# Fitting a minibinder to a periplasmic heavy metal sensor

Our target was a periplasmic heavy metal sensor from Hymenobacter, possibly just one domain of it: MTKGLFIGLLLAVAGCHPGPAEPTEAQRAAQMRRRVLALHDSTMLHMDALTRERQRLEKLLTQLDTTDARHRARLRRLHGALVAADTTMTHWMRTYQEPDTALLSPHQYVDFWTTEEAELRALARQMGRALDSAATVGP

We started from this 81-residue minibinder: MPFEGFHLPSARAAVFFFEYLYYQGRFAKGPEELREILDFYRELRERFFKKYGDSPEAEEARRLFREHEREFLELLERLSR

Modelled complex:
């Protein structure tokens, strides 16, 4: 029953093996991992711009005439958004830890990468908004 | 910035993060802050080569590390005057 049954089941599965049209959950998780790391790479490309824009806005804030409170509040809001995007990315890097695949089911591993992808897409949008908004302020 | 628990998830992202640290150092407000950034940079450089030393990015990273470190040391000298 034990070894003979397993061998028989393997042969039956091999005989009914479909074409390679559908990835396994393990293959899907690997594809998602590659996509998440590529998204992180593309988002990281702009981290130095966050620093440069933050510094530019800090300089503008020190030079601003204090009688324009609305403009000062806008600059502080834009600066804060740049700081927040920076902090969110470095926090992700500090907390990022790939789970051991031996400890998770394939479904749980897919769920892990699904969550990571959603976080990075939100961060990429946050960063893009912060940089685009800062760009509306001239020198 | 603490060294432990900070992860470089890919060789490409690491190269971009070294560029980010370079700009952090360029805008350092004094020699103490710049020294802290340089120490962190050097620790991450060692981790990079341990994990990604055989990667396609390693040659680019070697050039960047030499250039960035030279510039950090020059800036540190100027800030310490």
């Amino acid at each position: 029953m034990t070894k003979g049954l397993f061998i028989g089941l393997l042969l039956a599965v091999a005989g009914c093996h479909p074409g390679p049209a559908e990835p396994t959950e393990a293959q899907r998780a690997a594809q998602m991992r590659r996509r998440v790391l590529a998204l992180h790479d593309s988002t990281m490309l702009h981290m130095d711009a966050l620093t440069r824009e933050r510094q530019r806005l800090e300089k503008l804030l020190t030079q601003l005439d204090t009688t324009d409170a609305r403009h000062r509040a806008r600059l502080r809001r834009l600066h804060g958004a740049l700081v927040a995007a920076d902090t969110t990315m470095t926090h992700w890097m500090r907390t990022y830890q790939e789970p051991d695949t031996a400890l998770l089911s394939p479904h749980q591993y897919v769920d892990f990468w699904t969550t990571e992808e959603a976080e990075l897409r939100a961060l990429a949008r946050q960063m893009g908004r912060a940089l685009d908004s800062a760009a509306t302020v001239g020198p | 910035m603490p060294f432990e628990g900070f992860h470089l998830p890919s060789a490409r992202a690491a190269v971009f993060f070294f560029e980010y640290l370079y700009y952090q150092g360029r805008f350092a407000k004094g020699p103490e802050e710049l020294r802290e950034i340089l120490d962190f940079y050097r620790e991450l450089r060692e981790r990079f080569f341990k994990k990604y030393g055989d990667s396609p990015e390693a040659e680019e990273a070697r050039r960047l590390f030499r250039e960035h470190e030279r510039e950090f040391l020059e800036l540190l000298e100027r800030l310490s005057r």

The site was mostly helical. The binder's opening loop, including F6, H7 and P9, lay against target H40, T90, M93, R94 and Y96. Binder S10 hydrogen-bonded to target D41, and the binder's first helix then ran past target M44, L45, M47 and D86 toward T51, R52 and Q55.

All structures and binding outcomes here were computed, not measured. Each trial began from the best design so far, which we will call the working design, and every substitution was in the binder.

## 1. F6T, H7W, P9F and F27Q

Relative to the starting design, F6T, H7W, P9F and F27Q together seemed to strongly disfavor the predicted complex. Originally, F6 had rested on target T90, M93 and R94, H7 had hydrogen-bonded to the target backbone, P9 had met H40 and Y96, and F27 had covered T51, R52 and Q55. The variant could not be placed reliably, and no single substitution could be blamed.

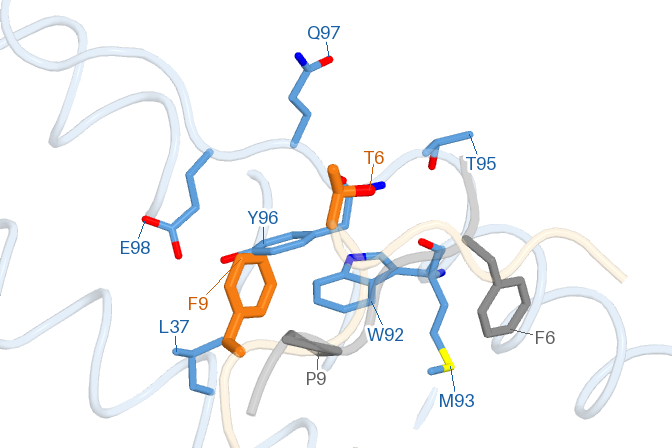
P9F and F6T laid onto the earlier pose near target L37, M93 and Y96, with old side chains gray, new ones orange and target residues blue. Dashes in these pictures mark polar contacts in a single prediction; a bond that most other predictions lack is treated as absent in the text.

## 2. A13S

Once A13S was made, the predicted interaction stayed about as strong. Alanine, in the first helix, had touched target D41 and hydrogen-bonded to it through the backbone. Serine kept this, added hydrogen bonds to H40 and D41, and reached M44. Why no gain? Perhaps the new bonds only repaid the cost of taking a hydroxyl out of water. We kept alanine.

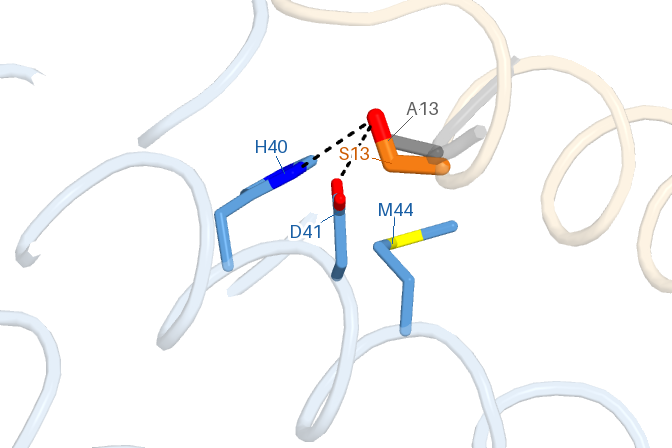
A13S beside target H40, D41 and M44.

## 3. L8F

Introducing L8F into the binder's loop lowered its predicted affinity. Leucine had only grazed target M93, whereas phenylalanine settled against it. Binder P9 also gained target L37 and binder Y20 gained T90, while A13 lost its packing against D41. These contacts did not clearly explain the decline, and leucine stayed.

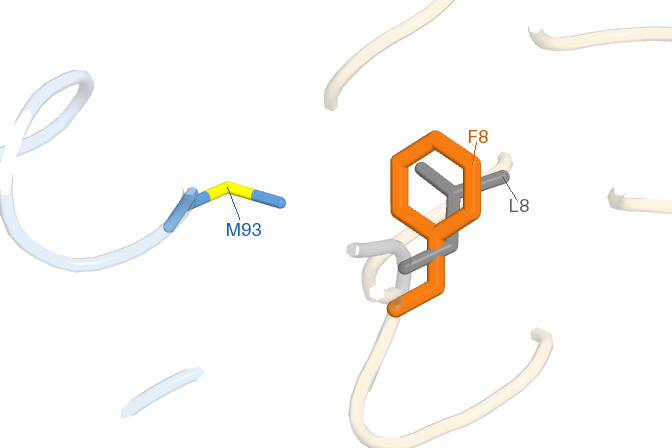
L8F beside target M93.

## 4. Y20T

There was reason to expect that Y20T would make binding much weaker. From the first helix, the tyrosine had lain against target M47 and D86 and hydrogen-bonded to D86. With threonine, the model found no dependable arrangement. Threonine also has a hydroxyl, but it was probably too short to reach the aspartate or fill the ring's space.

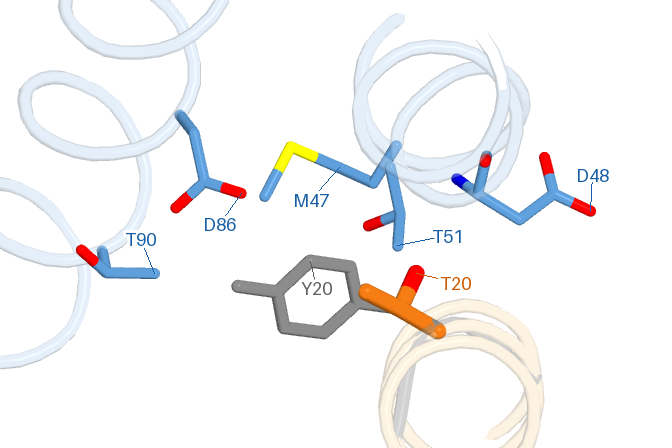
Y20T laid onto the earlier pose, near target M47, D86 and T90.

## 5. F27T

Relative to the working design, F27T seemed to heavily disfavor complex formation in the model. Near the end of the first helix, phenylalanine had spread across target T51, R52 and Q55, and the variant's position on the target was uncertain. Polar residues like these still have carbon-rich stretches that a flat ring can cover, and threonine presumably covered too little.

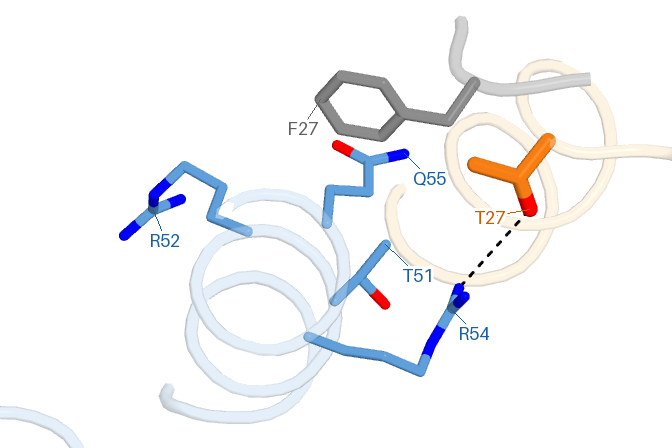
F27T near target T51, R52, R54 and Q55.

## 6. F27Y

Once F27Y was made, the predicted interaction was undermined. The binder took a different pose, in which tyrosine only brushed target T51 and no longer lay on R52 or Q55. So an aromatic ring alone was not enough. The extra hydroxyl may have been hard to accommodate in the original arrangement, and we kept phenylalanine.

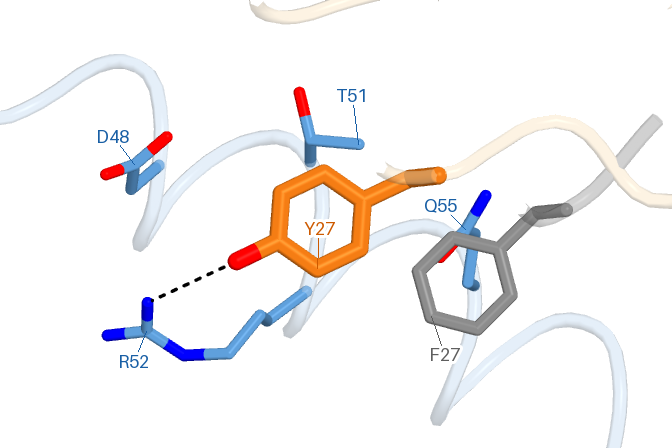
F27Y near target D48, T51, R52 and Q55.

## 7. F6Y, L8G, F17Y and F27Q

Introducing F6Y, L8G, F17Y and F27Q lowered the predicted affinity. The pose changed again. Y6 had no stable partner, and G8 grazed target E98 where leucine had grazed M93. Position 17 left target M44 and M93 for R94, while Q27 traded the ring's packing for a hydrogen bond to R54. Lost hydrophobic contact was a plausible cause, though we could not assign it to one substitution. None was kept.

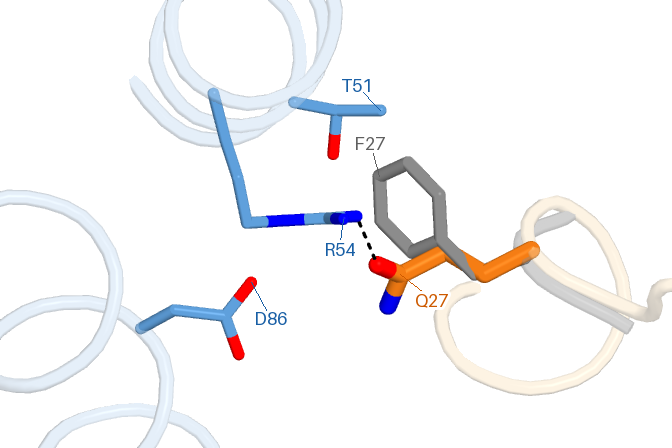
F27Q near target T51, R54 and D86, with the old binder laid onto the new pose.

## 8. F16L

With F16L, there was reason to expect weaker binding. Phenylalanine, in the first helix, had spanned target D41, M44 and L45, and leucine held only M44 and L45. Binder A13 also lost its packing against D41, although F17 picked up T90. Leucine offered hydrophobicity, but apparently lacked the ring's reach. The starting design remained our working design.

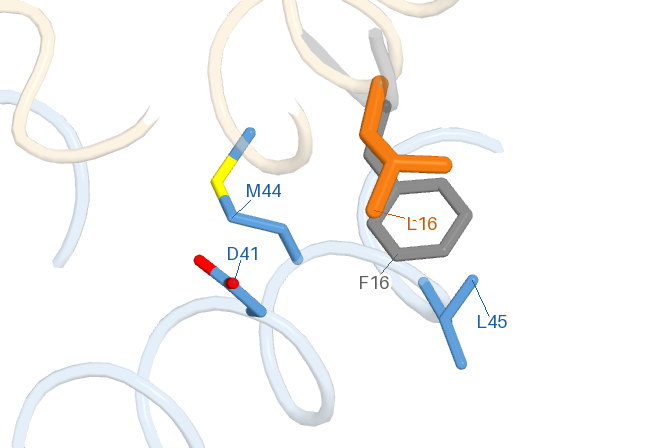
F16L beside target D41, M44 and L45.

## 9. S10T

Relative to the working design, S10T seemed to favor formation of the predicted complex. Serine, just before the first helix, had hydrogen-bonded to target D41. Threonine kept that bond and also nestled against L37 and D41. Notice how small the change was: one methyl group, which probably added nonpolar contact at no cost to the polar one. S10T entered the working design.

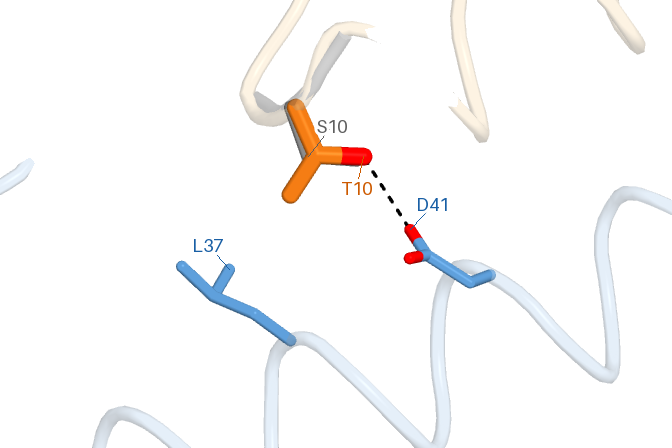
S10T beside target L37 and D41.

## 10. F16L with T10 in place

Once F16L was made in this new background, the modelled interaction was again undermined. Leucine retained target M44 and L45 but gave up D41, as did binder A13. Farther along, binder Y23 and F27 both lost target R52. This suggested that the ring at 16 helped seat the whole helix, and we left it in place.

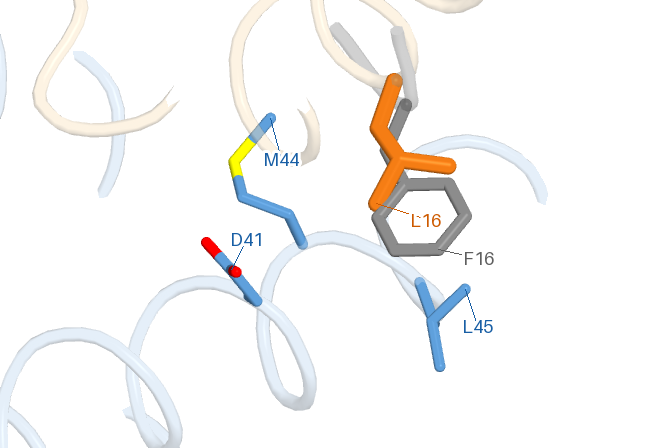
F16L in the T10 background, with target D41, M44 and L45.

## 11. F6Y

Introducing F6Y kept the predicted affinity about the same. In the working design, this loop phenylalanine touched target M93 and R94, and tyrosine added T90. Binder L8 gained M93 and P9 gained L37, but A13 slipped away from D41 and M44. The gains and losses may have cancelled, and F6Y was not carried forward.

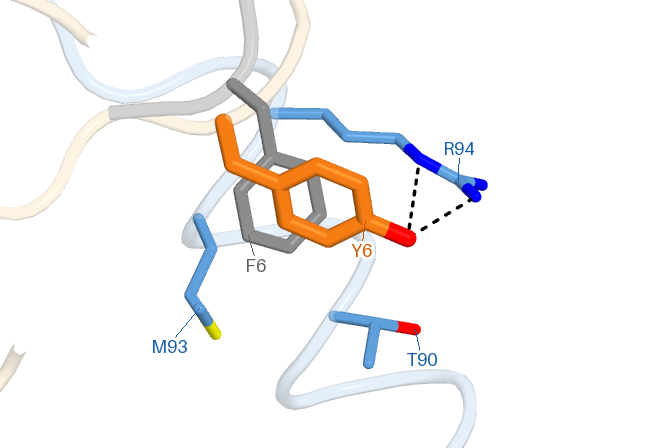
F6Y beside target T90, M93 and R94.

## 12. P9H

There was reason to expect that P9H would weaken binding drastically. Proline had been tucked against target H40 and Y96, and the variant had no trustworthy placement. Proline both restricts a loop's backbone and offers a compact nonpolar surface. A larger, more flexible residue could have spoiled either role, which would also fit P9F in trial 1, although that came with other substitutions.

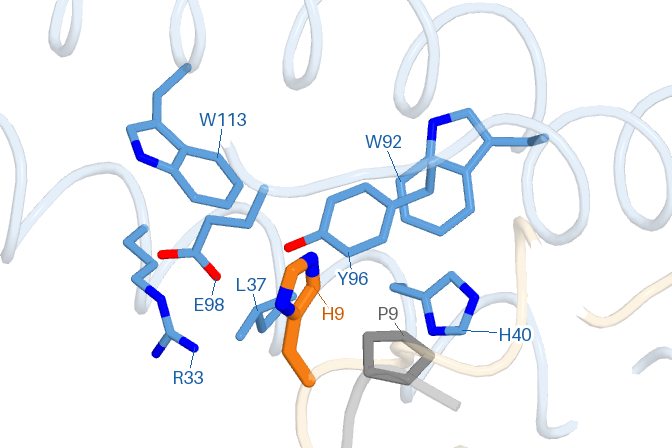
P9H laid onto the earlier pose, near target L37, H40, W92 and Y96.

## 13. F16Y

Relative to the working design, F16Y seemed to favor complex formation in the prediction. Tyrosine lay against target D41, M44 and L45, just as phenylalanine had, so the contacts did not explain the gain. Taken with the leucine trials, it suggested that a large ring suited this spot and that there was room for a hydroxyl. F16Y joined S10T in the working design.

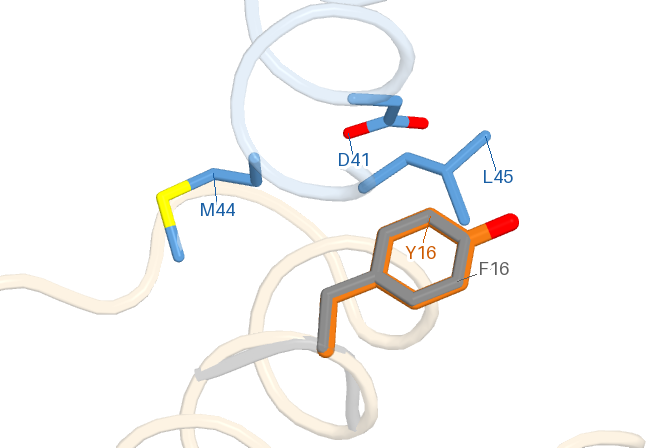
F16Y beside target D41, M44 and L45.

## 14. Y23D

Once Y23D was made, the predicted interaction was weakened. This helix tyrosine had covered target D48, T51 and R52. Aspartate kept T51 and formed a salt bridge with R52, but it also brought a negative charge close to D48, and binder F27 lost R52. Repulsion and lost packing probably outweighed the salt bridge, so we set the substitution aside.

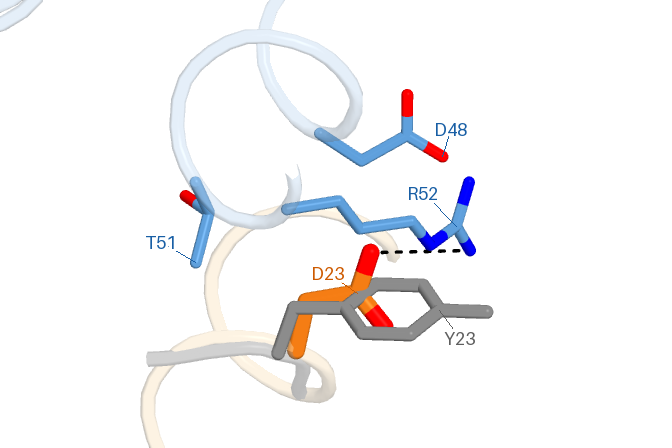
Y23D among target D48, T51 and R52.

## 15. F6T, H7K, A13S and Y23V

Introducing F6T, H7K, A13S and Y23V raised the predicted affinity. In the loop, T6 kept target M93 but let go of R94. K7 preserved histidine's backbone-to-backbone hydrogen bond with M93 and its contact with Y96. It also leaned on M93, and hydrogen-bonded to the backbone of R94 instead of Y96.

In the helix, S13 kept alanine's contacts with target D41 and M44 and added hydrogen bonds to H40 and, through its backbone, D41. V23 still touched D48, T51 and R52, suggesting that a small uncharged side chain could serve there. Elsewhere, the backbone of binder P2 bonded to target R94, though F27 lost T51 and binder R26 came near the like charge of target R52.

No one substitution could take the credit, and A13S alone had made little difference earlier. All four entered the working design.

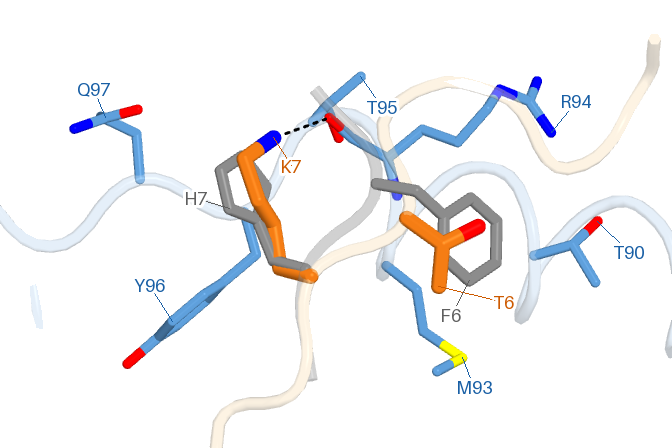
H7K and F6T beside target M93, R94 and Y96.

## 16. K7Y, S13E, F17Y and Y20L

With K7Y, S13E, F17Y and Y20L, there was reason to expect far weaker binding. No reliable pose emerged, so we could reason only from the old contacts. K7 had held the target backbone at M93 and R94, and F17 had lain between M44 and M93. Glutamate at 13 would put a bulky acid next to target D41, and leucine at 20 could not replace tyrosine's hydrogen bond to D86. Any of these might have mattered, and none was kept.

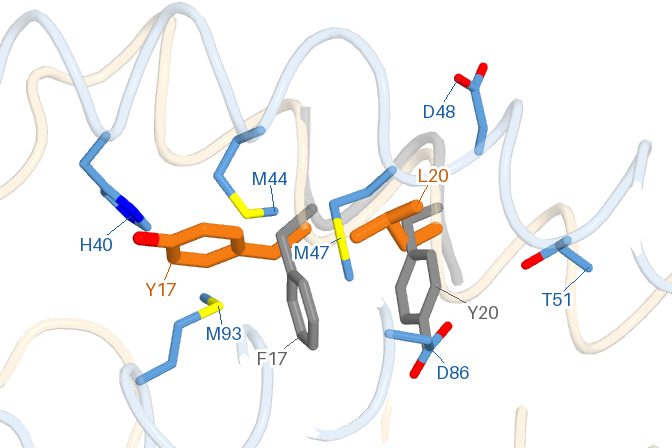
Y20L and F17Y laid onto the earlier pose, near target M44, M47, D86 and M93.

## 17. F27L

Relative to the working design, F27L seemed to sharply disfavor the modelled complex. By now phenylalanine rested only on target Q55, yet with leucine the binder could not be positioned with any certainty. That modest contact hardly explained so large a loss. Since threonine and tyrosine had also fallen short, the exact shape of phenylalanine probably mattered, and it stayed.

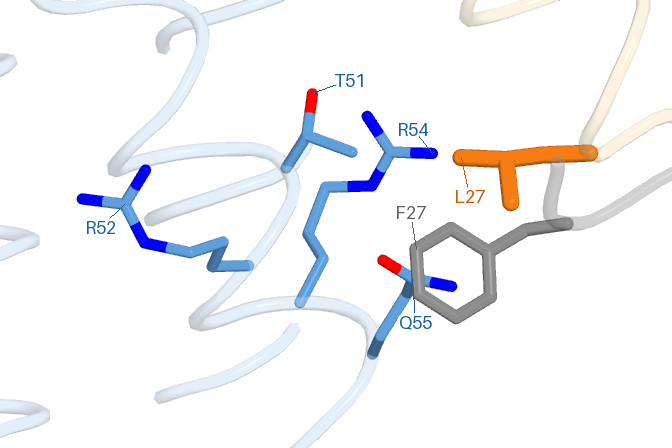
F27L near target T51, R52, R54 and Q55.

## 18. T6A, Y16H, F17M and F27W

Once T6A, Y16H, F17M and F27W were made, the predicted interaction was severely undermined. T6 had touched target M93, Y16 had spanned D41, M44 and L45, F17 had bridged M44 and M93, and F27 had met Q55. The variant's pose was too uncertain to read. Reshaping three aromatic side chains on one helix may have spoiled the fit, but their effects could not be separated, and the working design stood.

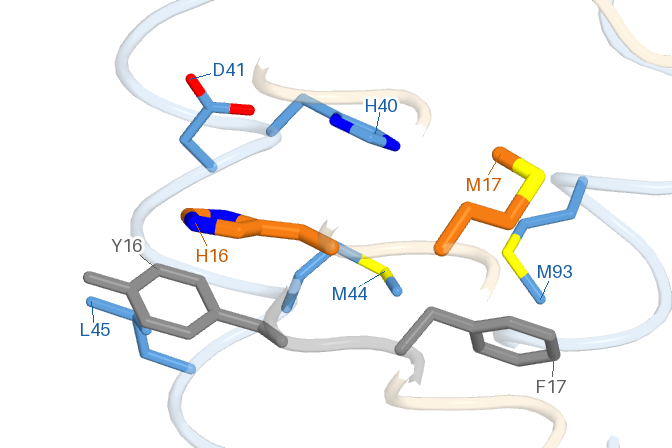
Y16H and F17M near target D41, M44, L45 and M93.

## What this target wanted

The best design came from trial 15 and carried F6T, H7K, S10T, A13S, F16Y and Y23V: MPFEGTKLPTARSAVYFFEYLYVQGRFAKGPEELREILDFYRELRERFFKKYGDSPEAEEARRLFREHEREFLELLERLSR

Its predicted binding was far better than that of the starting design, and its interface was modelled with confidence.

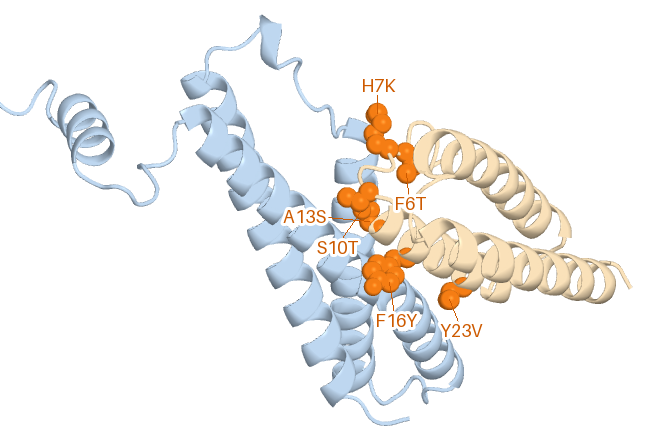
The final complex, with the target pale blue, the binder pale orange and side chains that differ from the start as orange spheres.

So what should we take away? The predictions favored a row of aromatic side chains along the binder's first helix: tyrosine at 16 over target D41, M44 and L45, tyrosine at 20 reaching M47 and D86, and phenylalanine at 27 against Q55. Phenylalanine at 17 bridged target M44 and M93, though it was never changed alone.

In the loop, they favored proline at 9 against target H40 and Y96, and threonine at 10, combining a hydrogen bond to D41 with contact on L37. Binder position 7 supplied a backbone bond to target M93 with either histidine or lysine. There was more freedom at 6, where threonine or an aromatic ring could serve, at 13, which took alanine or serine, and at 23, where uncharged tyrosine or valine fitted.

The predictions argued against shrinking the rings at 16 and 20, replacing P9 or F27, enlarging L8 to phenylalanine, and placing an acid beside target D48. Extra contacts alone did not guarantee a gain. The substitutions that improved predicted binding on their own each added one small group while keeping the contacts already there.